Target, a putative quinol monooxygenase from Lichenihabitans: MTTRPTVTLTRLIVGATAALLLAFPSLSGSALAQTANPNAPGYVVVVDYTAAPSDMPALTTLVLGVARASVLNEPGCRRFDVERPASAPDHLILFEVFDDEAAFAAHAATPHFKQFGAETAKIKATCVASPGSMLLSLQHP

Starting binder, a 92-residue minibinder: DIEGNLFFFRMFGIEEEFLRLLREIKKRIKEEGGKISLKEFFEKITEEEFIELVREISPDDPKINKPSPAILKVFLQFIREDIDALDKILNQ

Backbone model:
């Protein structure tokens, strides 16, 4: 299956060139500023991290650090749980809950997330992220 | 902090495809006369145009979660923040 991105790219490049040559008033994105709804079900991201067995102590330190920083410094981070599966000790499963997708985007923009990403790259850790929606969250009184 | 922003693309399984797209855009800008920079290109395109581009390069792999439009807006923001560093990487 062949893609044809060249026609699309040419159109976009020509369009961007023309916009540069014309002074347009900035349209404020009249993005209706969407505030977080505290009754919304929450935006969940399940992340499965892995590394070589000899690197798992370093990965664990990094993951626990970013988890603590996220809960402490991000108003939109509701929950950040870290689990080590008993049958797969070279994995860490993270259950992350944010107010909404925008709060997760803000999480990705934090210095502690970006530093975490750079440090995990040094130990060649990999991950699989699975976003979803919270259907139910209960705590025993 | 380019490695942190690249890590975000990696979480969605599109880092390699994204870097390939950037190289292709640079090549095409040069072929069209080099009248804009890569930085100017990303400053001028819309979020909808960027979403179109990324969707064309996204892997057709059921195990890879395709980023939503909201996540793609974050990708564009990260590109804009790091475009000078990204451009240097592409010249290597």
């Amino acid at each position: 299956m062949t893609t044809r991105p060249t026609v699309t790219l040419t159109r976009l490049i020509v369009g961007a060139t023309a916009a540069l040559l014309l002074a347009f008033p900035s349209l404020s994105g009249s993005a209706l500023a969407q505030t977080a709804n505290p009754n919304a079900p929450g935006y969940v991201v399940v992340v499965d991290y892995t590394a070589a067995p000899s690197d798992m102590p370093a990965l664990t330190t990094l993951v626990l650090g970013v988890a603590r920083a996220s809960v402490l410094n991000e108003p939109g981070c509701r929950r950040f749980d870290v689990e080590r599966p008993a049958s797969a000790p070279d994995h860490l499963i993270l259950f992350e809950v944010f107010d909404d997708e925008a709060a997760f985007a803000a999480h990705a923009a934090t210095p502690h997330f970006k530093q975490f990403g750079a440090e995990t790259a040094k130990i060649k850790a990999t991950c699989v992220a699975s976003p979803g929606s919270m259907l139910l969250s209960l705590q025993h009184p | 902090d380019i490695e942190g922003n690249l890590f975000f693309f990696r979480m969605f399984g599109i880092e390699e495809e994204f870097l390939r797209l950037l190289r292709e855009i640079k090549k095409r800008i040069k072929e069209e006369g080099g009248k804009i920079s890569l930085k100017e290109f990303f400053e001028k395109i819309t979020e909808e145009e960027f979403i179109e581009l990324v969707r064309e390069i996204s892997p057709d792999d059921p195990k890879i979660n395709k980023p939503s439009p909201a996540i793609l807006k974050v990708f564009l923001q990260f590109i804009r923040e790091d475009i000078d560093a990204l451009d240097k990487i592409l010249n290597q």

The site has two parts. The binder's helices 1 and 5 face the target's helical residues from E101 to A121 and strand residues such as Y49 and C127. Helices 2 to 4 gather around a largely nonpolar helix near the target's N-terminus, which carries L9, L12 and I13. All structures and outcomes here are computed predictions, untested by experiment.

Each trial mutates the template, meaning the best binder so far, and is compared with it.

Problem: Binder K27, in helix 2, has no steady contact with the target. What does K to E at position 27 do?

Solution: Predicted binding is essentially unchanged, and the template stays. E27 also lacks a steady partner, which probably explains why reversing the charge matters so little.

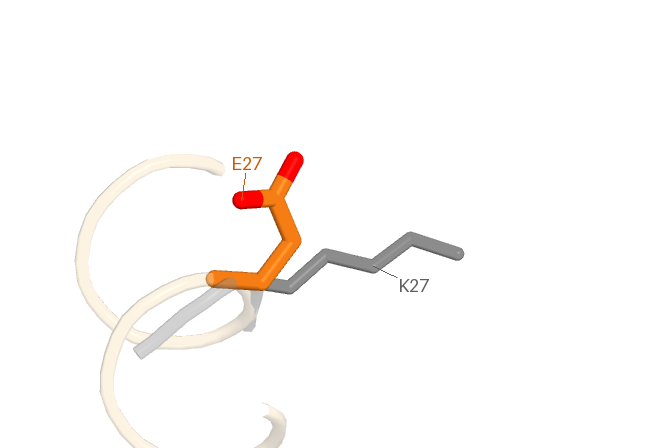
K to E at position 27, with no target residue near enough to draw; close-ups show old side chains in gray, new ones in orange and target residues in blue. In every panel, a dashed line is a polar contact in that particular model; some don't hold up in repeat predictions, and the text doesn't count them.

Problem: Binder E3, in helix 1, rests against target A118. How does E to R at position 3 fare?

Solution: The mutation is expected to leave affinity about level and is not kept. R3 reaches target A118, A121 and K122, but its positive charge lies near that of K122, perhaps cancelling the extra packing.

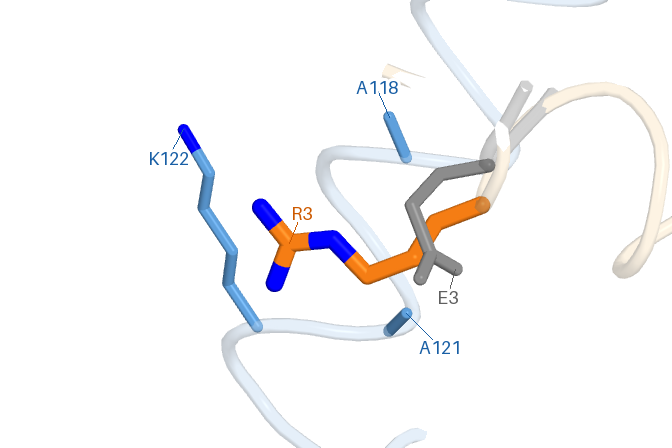
E to R at position 3, with target A118, A121 and K122.

Problem: Binder E32, in helix 2, lies against target I13. What follows from E to R at position 32?

Solution: The modelled interface is about as good as before, so the template stands. R32 touches target L9 and I13, and the pose shifts. Binder M11 gains a backbone hydrogen bond with target A129 while binder R28 loses its bond to target T10, apparently an even trade.

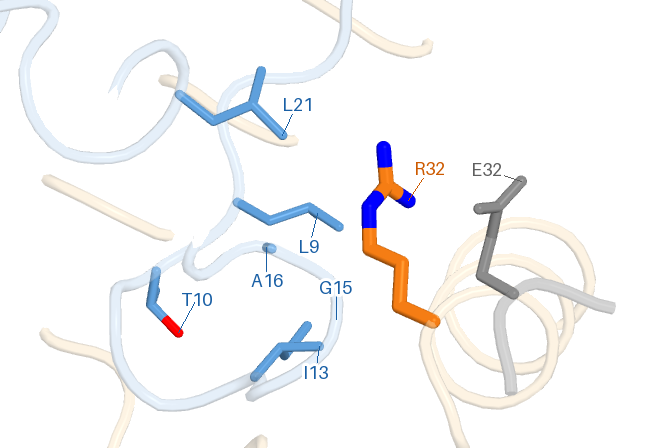
E to R at position 32, with target residues including L9, T10 and I13.

Problem: Binder D1 grazes target K114 and A118, binder E3 meets A118, and binder F7 nestles among target Y49, F113, F116, G117 and C127. What happens with D to E at position 1, E to L at position 3 and F to Y at position 7?

Solution: This variant is predicted to bind more weakly and is dropped. It has no reliable pose. Tyrosine's hydroxyl may be costly to bury in such nonpolar surroundings, but any of the mutations could contribute.

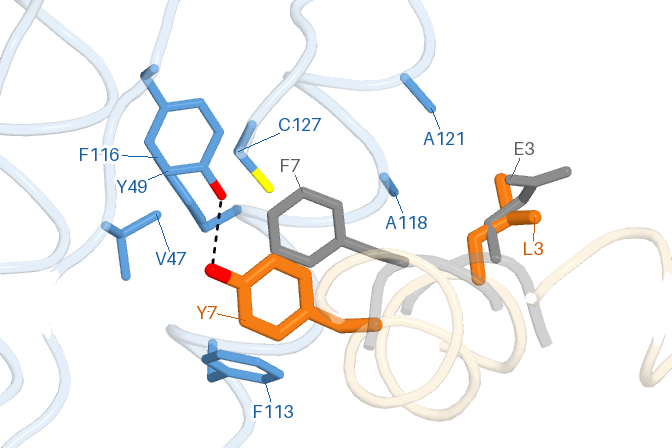
F to Y at position 7 and E to L at position 3, with target residues including Y49, F113, A118 and C127.

Problem: Binder G4 brushes target K114 and A118, binder K44 meets target A16, A19 and L20, and binder E56 hydrogen-bonds to target T8. What about G to Y at position 4, K to N at position 44 and E to T at position 56?

Solution: The modelled interface deteriorates, leaving the placement uncertain and the template unchanged. Tyrosine might crowd the space glycine leaves, or threonine might fall short of target T8; the effects cannot be separated.

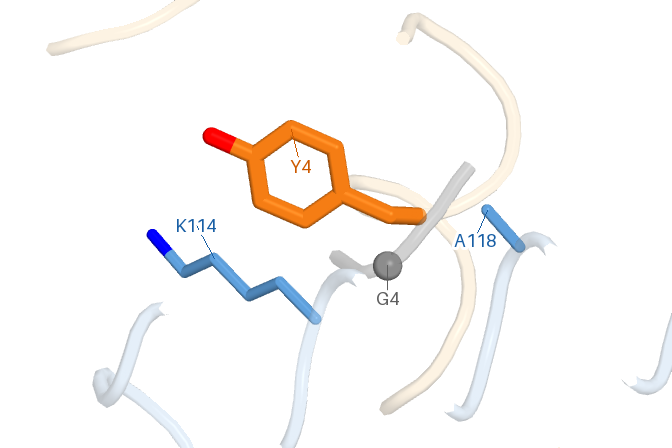
G to Y at position 4, laid onto the template's pose, with target K114 and A118.

Problem: Binder I45, in a loop, only skims target A16. Does I to M at position 45 matter?

Solution: Predicted affinity hardly moves, and the mutation is left behind. M45 skims target L12 instead, so this nonpolar swap probably buries little extra surface.

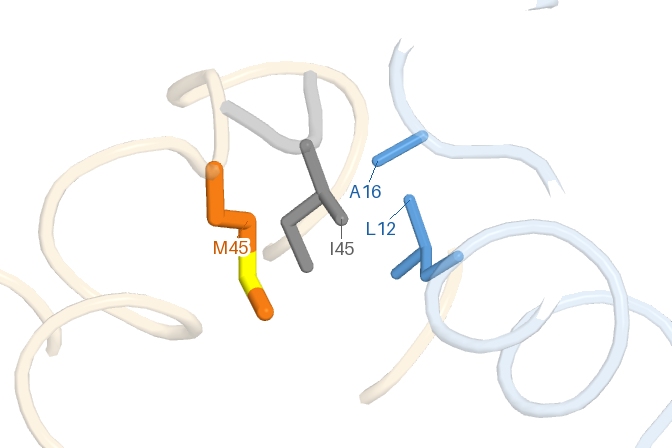
I to M at position 45, with target L12 and A16.

Problem: Binder F12, in helix 1, presses against target F104. What comes of F to I at position 12?

Solution: The modelled interface improves greatly, and this variant becomes the template. I12 still meets target F104, and binder M11 now does too, while losing target A129. In helix 5, binder A70 gains target A102. Replacing a broad ring with a compact, branched side chain may let both helices settle more snugly.

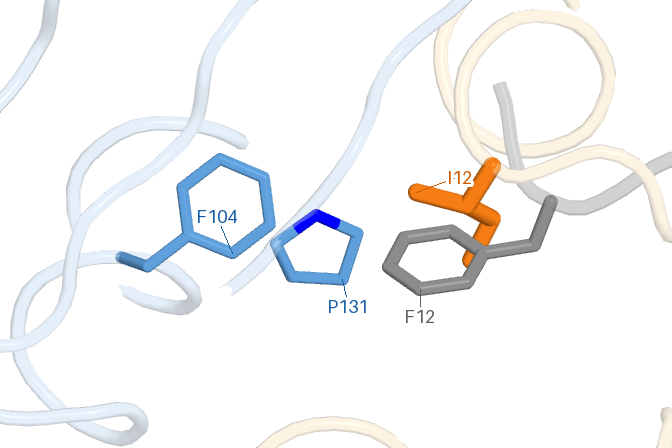
F to I at position 12, with target F104 and P131.

Problem: Binder F9 and P67 have no steady target contacts, while binder I71, in helix 5, touches target E101, F104 and A105. What is the effect of F to L at position 9, P to R at position 67 and I to L at position 71?

Solution: The binder is predicted to bind more tightly, and all three mutations enter the template. Binder L9 and R67 still lack steady partners, and L71 keeps only target A105. Elsewhere, binder F7 trades target F116 for T120, and binder F78 settles on target A108, leaving A109 and K114. These contacts do not explain the gain or single out a mutation.

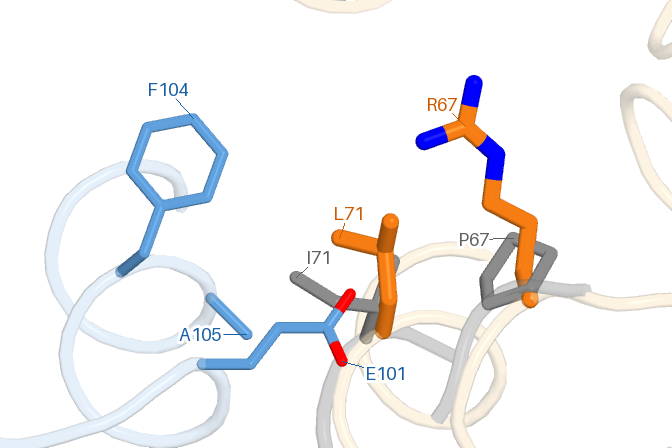
I to L at position 71 and P to R at position 67, with target E101, F104 and A105.

Problem: Along helix 5, binder A70 and L71 touch target A102 and A105 respectively, and binder E81 forms a salt bridge with target K114. How do A to G at position 70, L to V at position 71 and E to K at position 81 fare?

Solution: Together they are expected to reduce affinity sharply and are discarded. No dependable pose emerges. Glycine and valine could loosen the helix and its packing, and lysine could repel target K114, but none is tested alone.

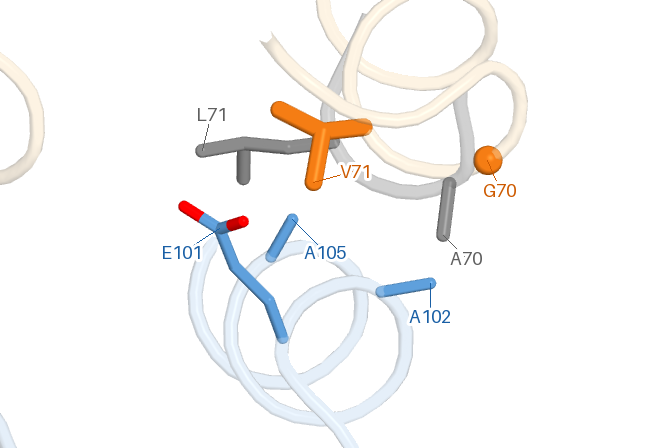
L to V at position 71 and A to G at position 70, with target E101, A102 and A105.

Problem: Binder S68, in the loop before helix 5, hydrogen-bonds to target E101. What does S to E at position 68 bring?

Solution: Weaker binding is predicted, so serine stays. E68 lies against target E101 without the hydrogen bond, and repulsion between the two carboxylates is the likely cause. Farther away, binder F7 loses target C127.

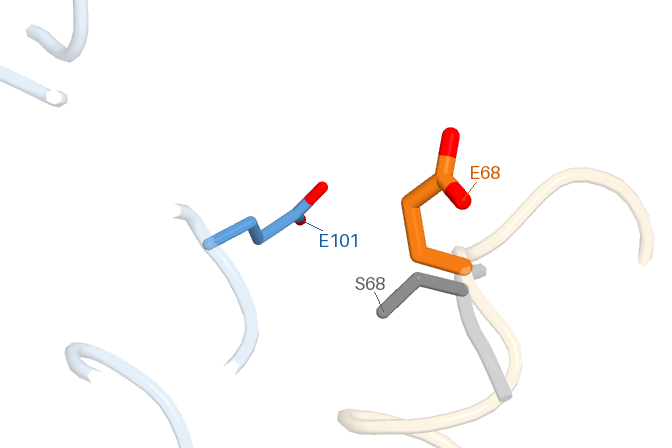
S to E at position 68, with target E101.

Problem: Binder F78, in helix 5, covers target A108. What results from F to N at position 78?

Solution: The modelled interface deteriorates severely, with no trustworthy pose, and phenylalanine is retained. Small, polar asparagine probably cannot replace the ring's broad nonpolar surface, which may also support the binder's own fold.

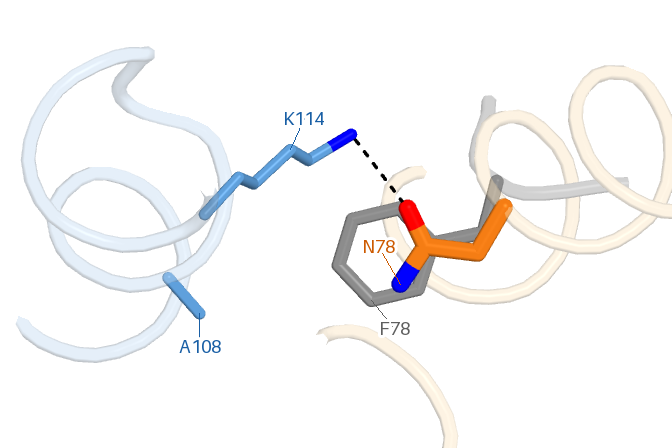
F to N at position 78, with target A108 and K114.

Problem: Binder M11 sits among target F104, F113 and C127, binder E32 touches target I13, and binder E52 forms a salt bridge with target R11. What happens with M to W at position 11, E to S at position 32 and E to T at position 52?

Solution: This variant is predicted to bind far more weakly and is set aside, its pose unresolved. Rigid tryptophan may overfill a space that suits flexible methionine, though losing the charge at position 52 or the reach at position 32 could also matter.

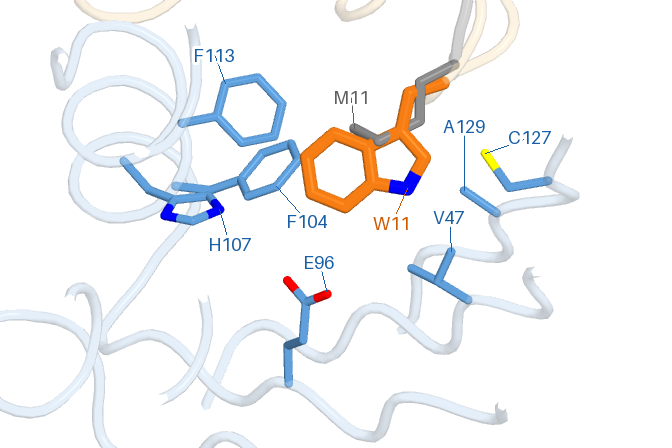
M to W at position 11, with target residues including V47, F104, F113 and C127.

Problem: Binder G4 lightly touches target F113, K114, G117 and A118, binder F7 contacts target Y49, G117, T120 and C127, and binder E81 pairs with target K114. What follows from G to A at position 4, F to Y at position 7 and E to Y at position 81?

Solution: A large drop in affinity is expected, and the template holds. The variant cannot be placed reliably. Each mutation revisits a position changed in an earlier weakened combination, so crowding, a buried hydroxyl and a lost salt bridge all remain possible causes.

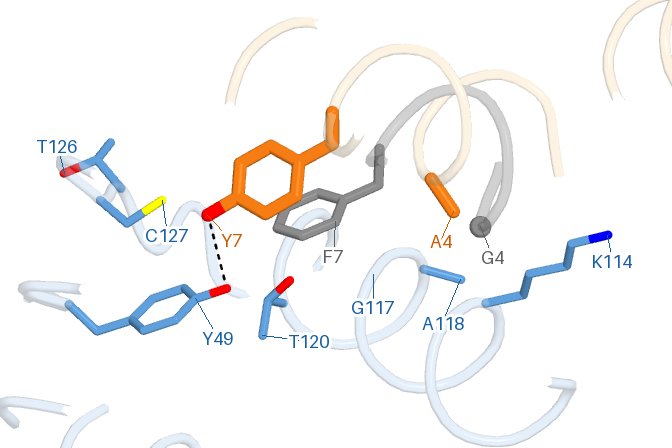
F to Y at position 7 and G to A at position 4, with target residues including Y49, G117, T120 and C127.

Problem: Binder F8 contacts target F104, A108 and F113, binder M11 shares F104 and F113 and adds C127, and binder I25 grazes target L9. What about F to H at position 8, M to W at position 11 and I to Y at position 25?

Solution: The modelled interface deteriorates greatly, without a credible pose, and nothing is kept. Histidine brings polarity to a nonpolar patch, and tryptophan again adds bulk beside it. Both are plausible culprits, and the tyrosine cannot be excluded.

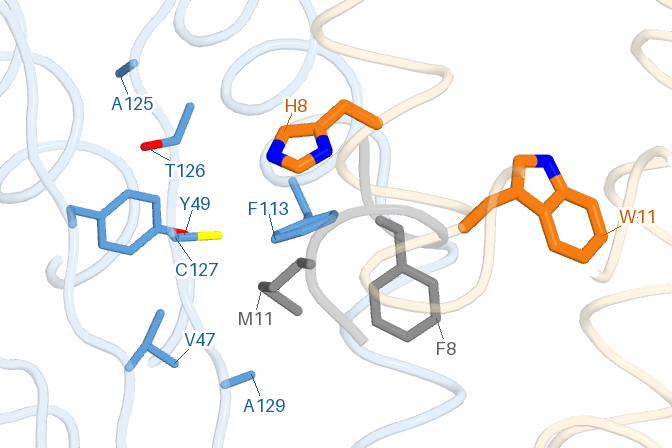
M to W at position 11 and F to H at position 8, laid onto the template's pose, with target residues including V47, Y49, F113 and C127.

Problem: Binder I45 skims target L12, while binder A70 and F78 rest on target A102 and A108 respectively. What do I to L at position 45, A to P at position 70 and F to Y at position 78 do?

Solution: Predicted binding stays much the same, as does the template. L45 packs against target L12, and P70 keeps target A102. Y78 hydrogen-bonds to the backbone of target A108 and touches K114. Unlike asparagine, tyrosine preserves the ring, which may be why it is tolerated in this combination.

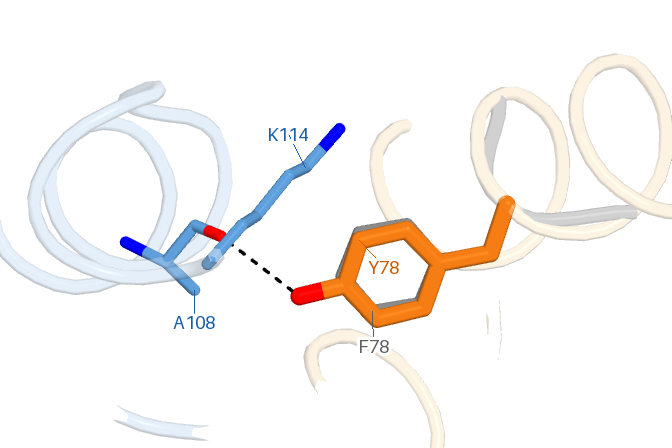
F to Y at position 78, with target A108 and K114.

Problem: Binder K44, in helix 3, leans on target A16. How does K to G at position 44 turn out?

Solution: Affinity is expected to hold steady, and the mutation is not adopted. G44 has no lasting contact, while binder I45 gains target L12. The lysine's contact seems dispensable.

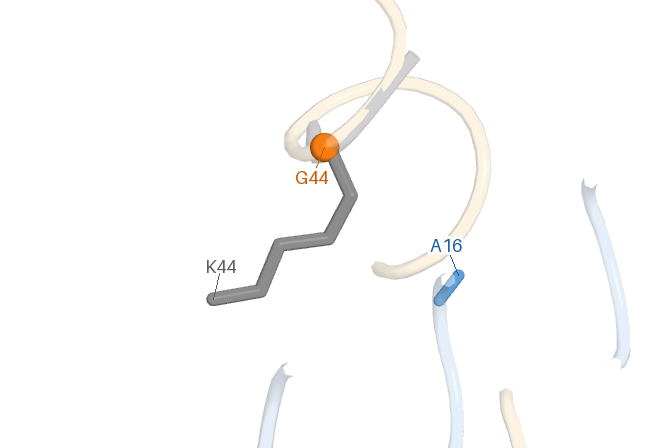
K to G at position 44, with target A16.

Problem: Binder F41, in helix 3, lies against target L12 and I13. What comes of F to I at position 41?

Solution: The modelled interface neither improves nor deteriorates appreciably, so the template remains. I41 keeps both partners and adds target L9, while binder E49 and L53 lose target L12. This patch appears to accept either nonpolar shape.

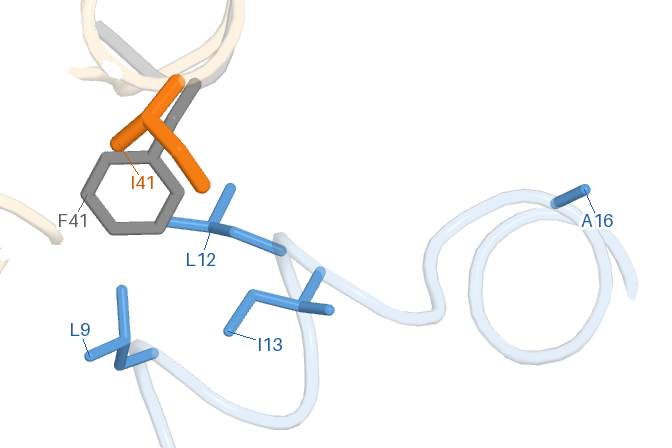
F to I at position 41, with target L9, L12, I13 and A16.

The best design overall carries F to L at position 9, F to I at position 12, P to R at position 67 and I to L at position 71. It has a confidently modelled interface and is predicted to bind far more tightly than the starting binder.

Final sequence: DIEGNLFFLRMIGIEEEFLRLLREIKKRIKEEGGKISLKEFFEKITEEEFIELVREISPDDPKINKRSPALLKVFLQFIREDIDALDKILNQ

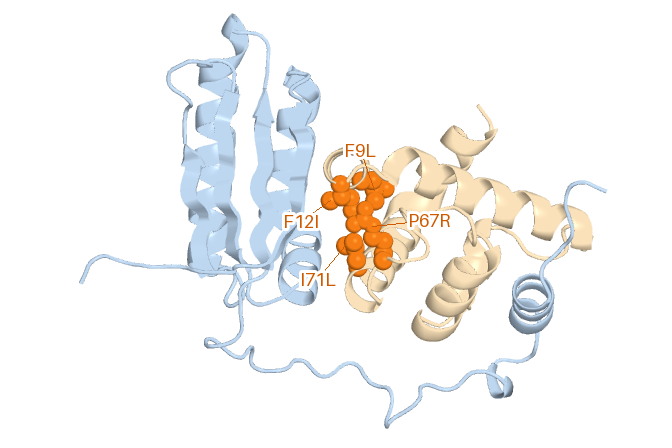
The whole final complex, with the target in pale blue, the binder in pale orange and side chains that differ from the start as orange spheres.

The predictions favor a closely fitted nonpolar face on binder helix 1, with F7 against target Y49 and C127, and F8 and M11 against target F104 and F113. Isoleucine in place of phenylalanine at position 12, beside target F104, is the clearest single gain. Helix 5 does best with an aromatic ring at position 78 near target A108. Leucine at position 71 meets target A105, though its benefit is seen only alongside the mutations at positions 9 and 67.

Around target L9, L12 and I13, the predictions favor nonpolar cover from binder residues such as I29, F41 and L53, and tolerate some variation at positions 32, 41, 44 and 45. The best model also has complementary polar pairs: binder S68 with target E101, binder E81 with target K114, binder E52 with target R11, and binder E56 with target T8.

The clearest things to avoid are a negative charge at binder position 68 and a small polar residue at position 78. Larger residues at positions 4 and 11, tyrosine at 7, histidine at 8 and loss of the acid at 52, 56 or 81 also deserve caution, although the predictions count against them only in combinations.